# Tuning an antibody Fv against a DUF4160 domain-containing protein

The starting design is an antibody Fv that sits across several strands and neighbouring loops of a DUF4160 domain-containing protein. All structures and binding outcomes here are computational estimates, and none has been measured.

Target sequence: MGKLVQIGNIIIRVYANDHLPPHFHIITPDADALVDIATLEILKGKLPRKAEEAALEWAAQNRKLIAAEWNRTNPRFPIA

Starting design: VH: QVQLQESGPGLVKPSETLSLTCTVSGFSVSDDDYHWVRQAPGKGLEWLGVIDYNGITVYNTPFTSRLTISVDTSKNQFSLKLSSVTAADTAVYYCARSNVSSLDHWGQGTLVTVSS VL: EIVLTQSPDFQSVTPKEKVTITCRASQSVEELLHWYQQKPDQSPKLLIKHASLLVSGIPSRFSGSGSGTDFTLTINSLEAEDAATYYCQQDYGGLYTFGQGTKLEIK

Binder residues carry H: or L: for the heavy or light chain, and target residues have no prefix. Numbering runs sequentially along each chain.

On the heavy side, H:Asp33 and H:Tyr53 meet Lys44, H:Asn99 hydrogen-bonds to Asp32 and Lys44, and H:Val100 lies along Asp32, Ala33 and Leu34. On the light side, L:Glu30 and L:Glu31 pair with Arg13, while L:Leu32 rests against Tyr15. L:Lys49, L:His50, L:Leu53 and L:Ser56 cover the turn between Ile27 and Asp32.

## 1. H:S28N

If H:S28N were the only change, would binding stay the same? Yes, it is predicted to stay about the same. Neither serine nor asparagine makes a lasting target contact from this CDR-H1 position, so the starting design remains the running best.

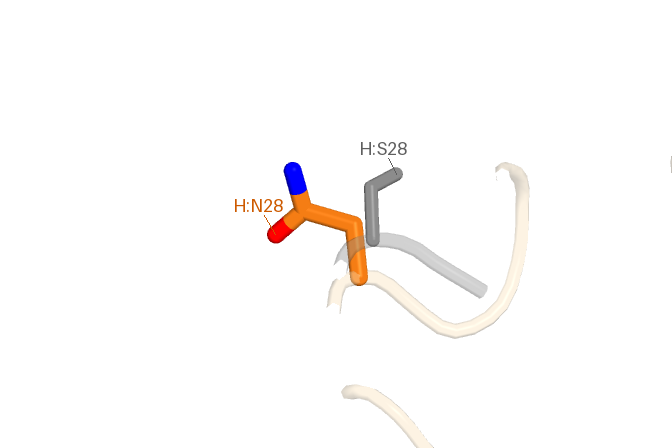
H:S28N, with the old side chain gray and the new one orange; target residues, blue in other close-ups, are too distant to be drawn. Dashes in these pictures mark polar contacts in a single prediction; the description keeps to bonds found in a majority of the models.

## 2. H:D31E/L:E30W/L:K49H

Would ordering H:D31E/L:E30W/L:K49H give me a better binder? No, the prediction is a far worse one, with no reliable placement on the target.

H:Asp31 only grazes Lys44, but L:Glu30 forms a salt bridge with Arg13, and the framework residue L:Lys49 forms another with Asp32. Tryptophan and a mostly neutral histidine probably sustain neither, though the three effects cannot be separated.

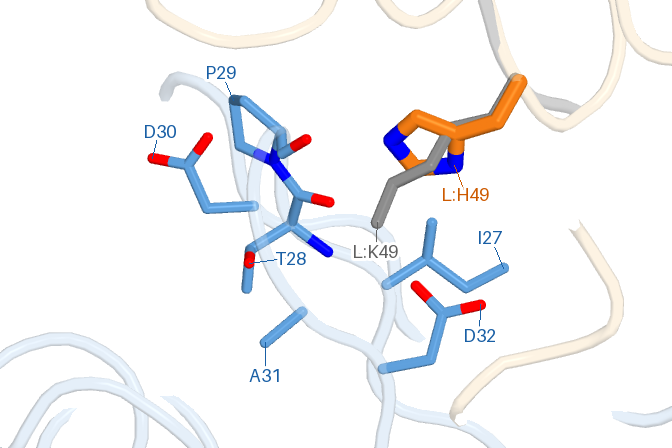
L:K49H, laid onto the earlier design's pose, beside target residues Ile27 through Asp32.

## 3. H:D33L/H:S101T/L:L54I

What does H:D33L/H:S101T/L:L54I do to binding? It severely impairs predicted binding and leaves the docking uncertain.

H:Ser101 and L:Leu54 only brush Asp32 and Pro29, respectively, and their replacements are conservative. The likelier cause lies in CDR-H1, where leucine cannot reproduce the salt bridge from H:Asp33 to Lys44.

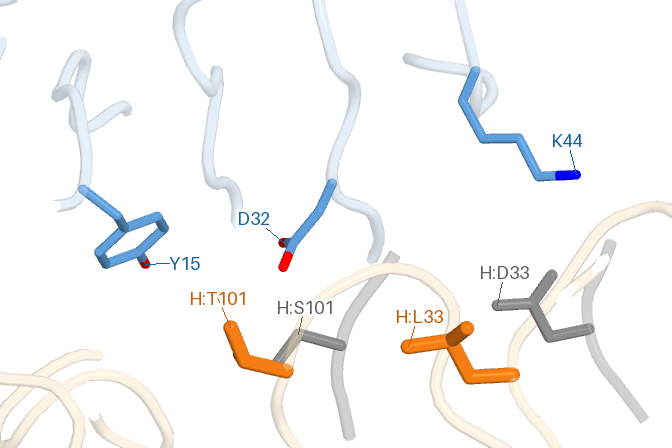
H:S101T and H:D33L with target residues Tyr15, Asp32 and Lys44.

## 4. H:Y34W/H:N99Q/H:S102D

How would affinity compare in a version differing only by H:Y34W/H:N99Q/H:S102D? It is predicted to be higher, and this variant becomes the running best.

In CDR-H3, H:Asn99 hydrogen-bonds to the Asp32 backbone. The longer glutamine reaches the Lys46 backbone and leans on Ala31, keeping its own backbone bond to Lys44. That reach may help, but it is not tested alone. Position H:34 makes no steady contact either way, and H:Asp102 replaces a noncontacting serine with a negative charge near Asp32, hardly an obvious benefit.

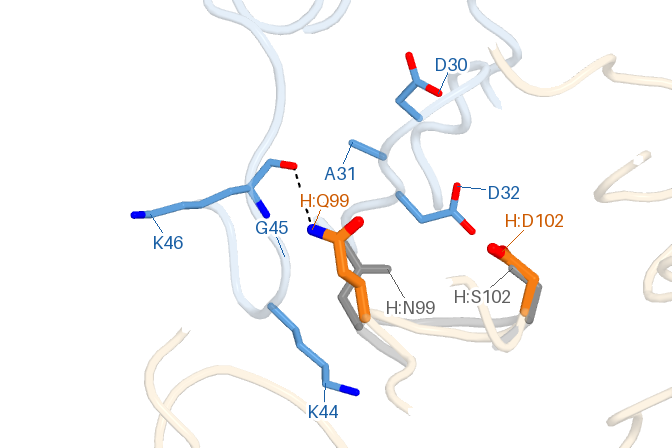
H:N99Q and H:S102D with target residues Asp30 through Asp32 and Lys44 through Lys46.

## 5. H:S28N

On this new background, does H:S28N make binding stronger or weaker? Neither: computed binding is about equal. Both side chains again stay clear of the target, and serine is kept.

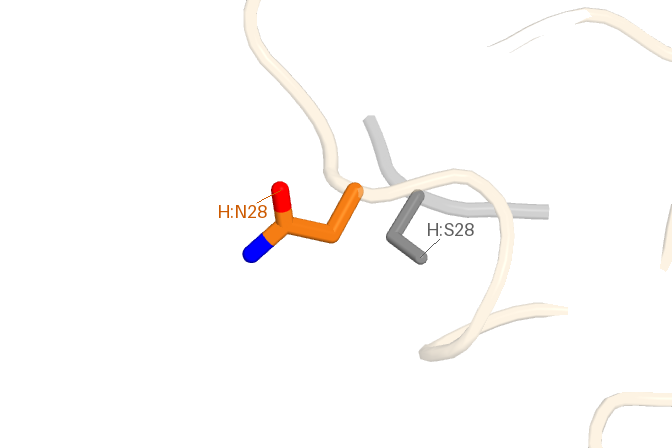
H:S28N, with no target residue near enough to show.

## 6. L:Y92K

With L:Y92K as the only difference, would binding hold steady? No, it is predicted to increase greatly, giving a new running best.

The CDR-L3 tyrosine merely skims Ala16 and Asn17, whereas lysine donates a hydrogen bond to the Ala16 backbone. A flexible donor seems to suit this loop better than a rigid ring. Elsewhere, L:His50 gains packing against Tyr15 and L:Leu53 against Ile11. L:Glu30 loses its salt bridge to Arg13, suggesting that this pairing is dispensable.

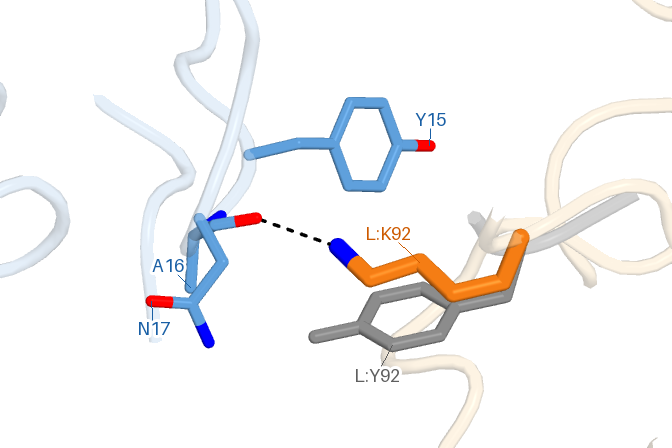
L:Y92K with target residues Tyr15, Ala16 and Asn17.

## 7. H:D33G/L:E30A/L:S56G

Would H:D33G/L:E30A/L:S56G be a better binder to order? No, it is expected to be far worse.

All three substitutions strip away polar side chains. H:Gly33 loses the Lys44 salt bridge, L:Ala30 keeps Tyr15 but gives up packing and hydrogen bonding with Ala16, and L:Gly56 retains only the backbone bond of serine's two bonds to Asp30. L:Leu53 also slips off Thr28 and Pro29. Any of these losses could contribute.

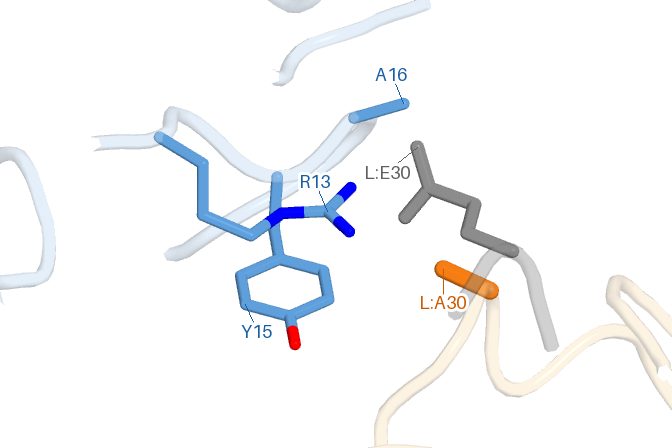
L:E30A with target residues Arg13, Tyr15 and Ala16.

## 8. H:Y53F

How does H:Y53F affect binding? It impairs modelled binding, so the running best stands.

This CDR-H2 ring lies against Lys44 with or without its hydroxyl, so the local contacts do not explain the drop. Farther away, L:His50 loses its packing with Tyr15 and L:Leu53 with Ile11, while L:Glu30 regains Arg13. A subtle change in how the Fv sits may be responsible.

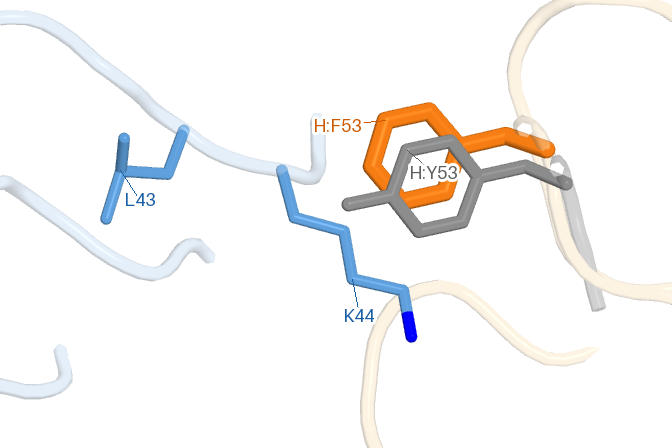
H:Y53F with target residues Leu43 and Lys44.

## 9. L:K49I

Imagine the running best with just L:K49I added: how would its affinity compare? Predicted affinity is far lower, and no dependable binding arrangement emerges.

Lysine hydrogen-bonds to the Thr28 backbone, lies against Pro29 and pairs with Asp32. Isoleucine offers hydrocarbon but neither charge nor a side-chain donor, which this acidic turn probably needs.

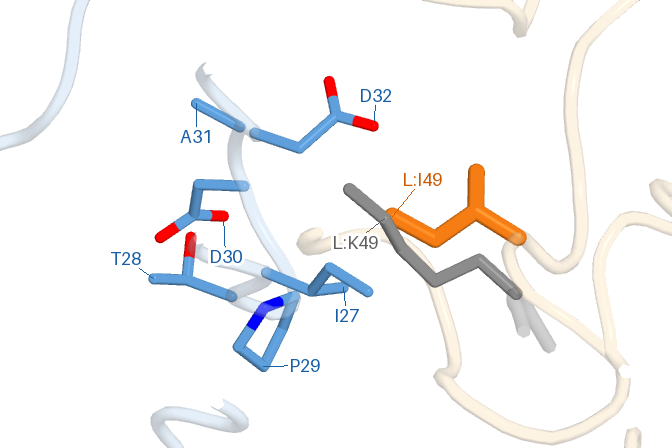
L:K49I with target residues Ile27 through Asp32.

## 10. L:H50S

Which word fits binding with L:H50S, stronger or weaker? Weaker, according to the prediction.

This CDR-L2 histidine hydrogen-bonds to Tyr15 and Asp32 while nestling against Tyr15 and Ile27. Serine keeps only the Ile27 contact, presumably being too short to span the site. New packing between L:Lys49 and Thr28 does not make up the difference.

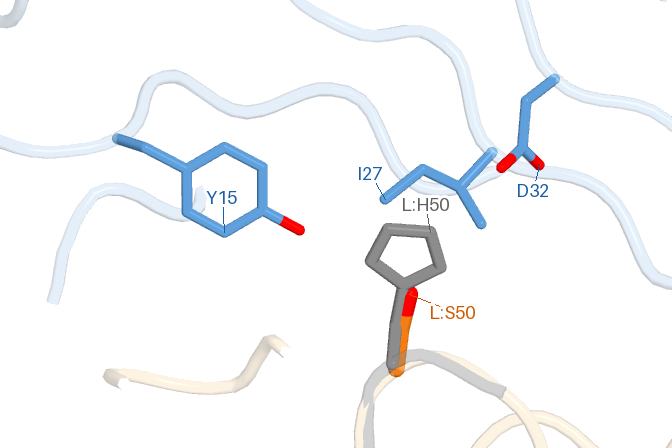
L:H50S with target residues Tyr15, Ile27 and Asp32.

## 11. L:L53W

Would binding remain the same with L:L53W alone? No, it is computed to fall sharply, with no trustworthy bound structure.

Leucine in CDR-L2 fits a largely nonpolar patch made of Ile11, Ile27, Thr28 and Pro29. Tryptophan is also hydrophobic, but its broad, rigid rings are probably too bulky for that space.

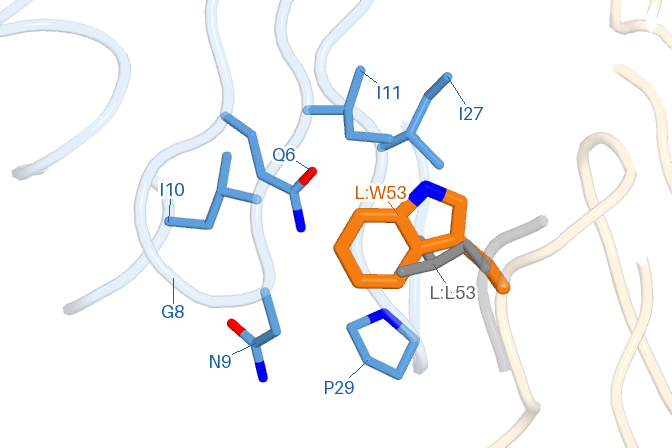
L:L53W with nearby target residues including Asn9, Ile11, Ile27 and Pro29.

## 12. H:Y53L/H:V58T/H:S101T

Would ordering H:Y53L/H:V58T/H:S101T improve on what I have? Yes, it is predicted to bind better, and all three substitutions join the running best.

Leucine takes over tyrosine's packing against Lys44, so an aromatic ring appears unnecessary there. H:Thr101 just reaches Asp32, where serine has no steady contact in the previous best, and position H:58 stays off the interface. These small differences do not reveal which substitution helps.

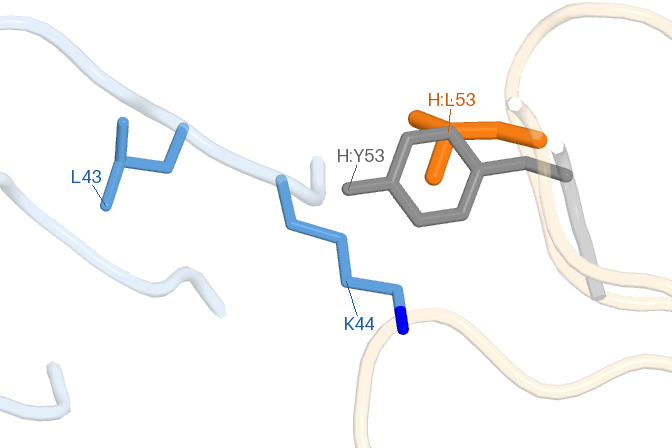
H:Y53L with target residues Leu43 and Lys44.

## 13. H:D102S/L:V55I/L:Y96W

What happens to binding with H:D102S/L:V55I/L:Y96W? It is predicted to suffer badly.

Serine removes the like charge near Asp32, L:Ile55 grazes Pro29 and Asp30 just as valine does, and neither ring at L:96 holds a target contact. None of that explains the loss. The effect may be indirect: despite some new contacts elsewhere, L:Leu53 leaves Ile11 and Ile27, and L:Glu31 loses packing against Arg13.

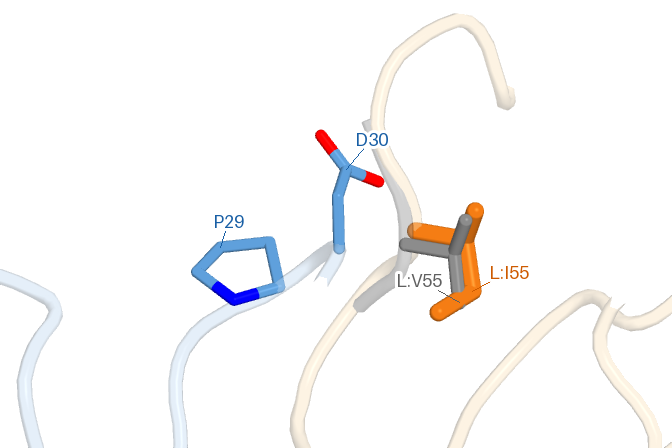
L:V55I with target residues Pro29 and Asp30.

## 14. L:E31Q/L:K49R/L:K92R

Picture a version differing only by L:E31Q/L:K49R/L:K92R: where would its affinity stand? Modelled affinity is far below that of the running best.

In CDR-L1, glutamine reduces the Arg13 salt bridge to a hydrogen bond. L:Arg49 still pairs with Asp32 and L:Arg92 still bonds to the Ala16 backbone, but H:Gln99 lets go of Ala31 and Asp32. The lost charge pair or the bulkier arginines could be responsible.

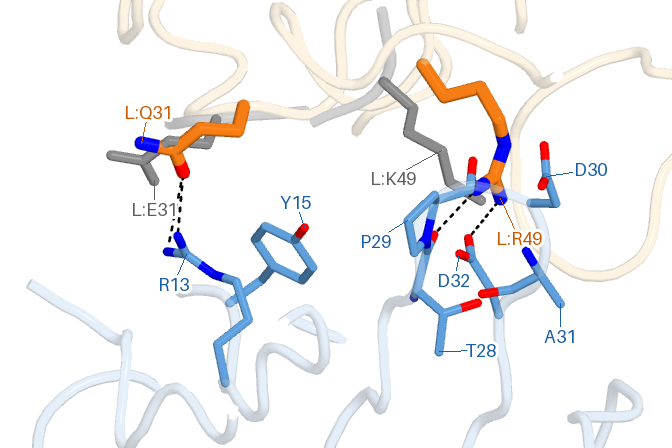
L:K49R and L:E31Q with target residues Arg13, Tyr15 and Thr28 through Asp32.

## 15. H:Q99L/H:V100Q/L:L32I

Is binding stronger or weaker with H:Q99L/H:V100Q/L:L32I? Much weaker in the prediction, and the Fv shifts on the target.

In the running best, H:Gln99 bonds to the backbones of Asp32 and Lys46, which leucine's side chain cannot do. Glutamine at H:100 leaves valine's place along Asp32 to Leu34 for Tyr15 and His25. L:Ile32 keeps Tyr15 and adds Arg13, but the salt bridge from H:Asp33 to Lys44 breaks. Swapping the polar and nonpolar roles in CDR-H3 plausibly drives the shift.

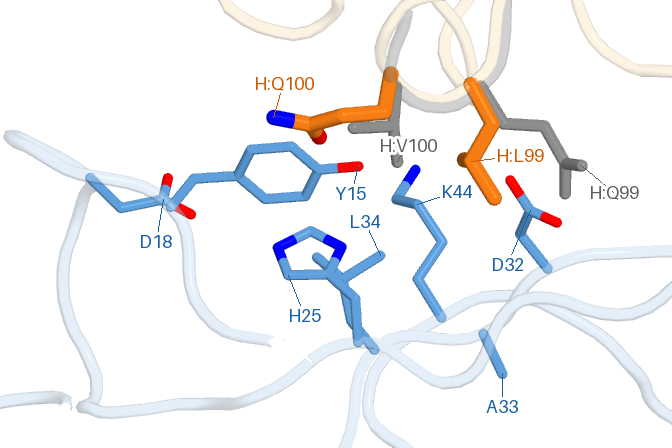
H:Q99L and H:V100Q, with the old binder laid onto the new pose, near target residues including Tyr15, His25, Asp32, Leu34 and Lys44.

## 16. L:E31I/L:H50K/L:L53P

If only L:E31I/L:H50K/L:L53P changed, would binding be the same? No, it is expected to decrease steeply, and the complex cannot be modelled with confidence.

Isoleucine cannot form glutamate's salt bridge with Arg13, and lysine lacks the ring that histidine sets against Tyr15 and Ile27. Proline may both distort CDR-L2 and uncover leucine's nonpolar patch. Their individual costs are unknown.

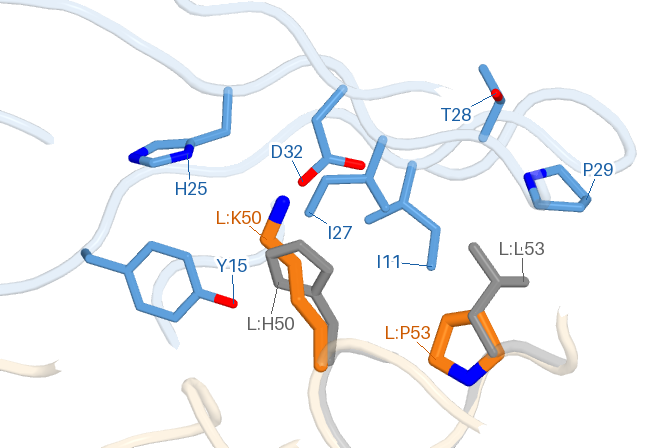
L:H50K and L:L53P, laid onto the earlier design's pose, near target residues including Ile11, Tyr15, Ile27 and Asp32.

## The final design and what the target favors

The overall best is variant 12, predicted to bind far better than the start and modelled with a confident interface. It carries H:Y34W/H:Y53L/H:V58T/H:N99Q/H:S101T/H:S102D/L:Y92K.

Final design: VH: QVQLQESGPGLVKPSETLSLTCTVSGFSVSDDDWHWVRQAPGKGLEWLGVIDLNGITTYNTPFTSRLTISVDTSKNQFSLKLSSVTAADTAVYYCARSQVTDLDHWGQGTLVTVSS VL: EIVLTQSPDFQSVTPKEKVTITCRASQSVEELLHWYQQKPDQSPKLLIKHASLLVSGIPSRFSGSGSGTDFTLTINSLEAEDAATYYCQQDKGGLYTFGQGTKLEIK

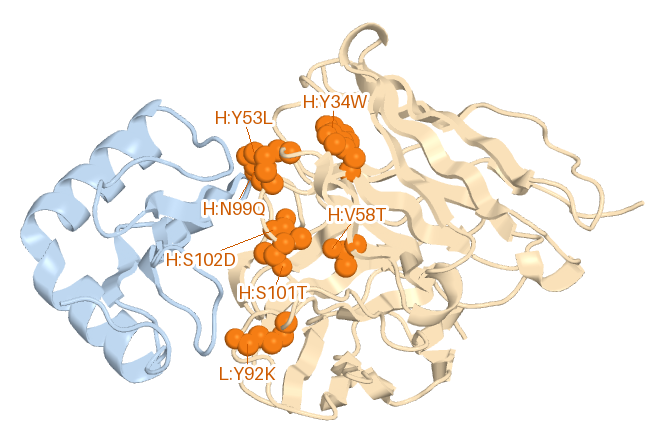
The whole final complex, with the target pale blue, the binder pale orange and side chains that differ from the start as orange spheres.

The clearest predicted preferences come from single substitutions in the light chain. They favor lysine at L:49 for Asp32 and the adjoining turn, histidine at L:50 to span Tyr15, Ile27 and Asp32, and a medium-sized leucine at L:53 for the nonpolar patch. At L:92 they favor lysine, a flexible donor that reaches the Ala16 backbone.

Combined substitutions give less certain support to acids at H:33 and L:31, facing Lys44 and Arg13. They also point to glutamine at H:99 for backbone hydrogen bonds, a compact nonpolar valine at H:100, and leucine at H:53 against Lys44, where phenylalanine fares worse than the original tyrosine.

The predictions argue against removing those charge pairs, shrinking L:50, crowding L:53 or reversing the polarity of H:99 and H:100. Even conservative substitutions deserve caution, since predicted losses can come with changes in packing well away from the altered residue.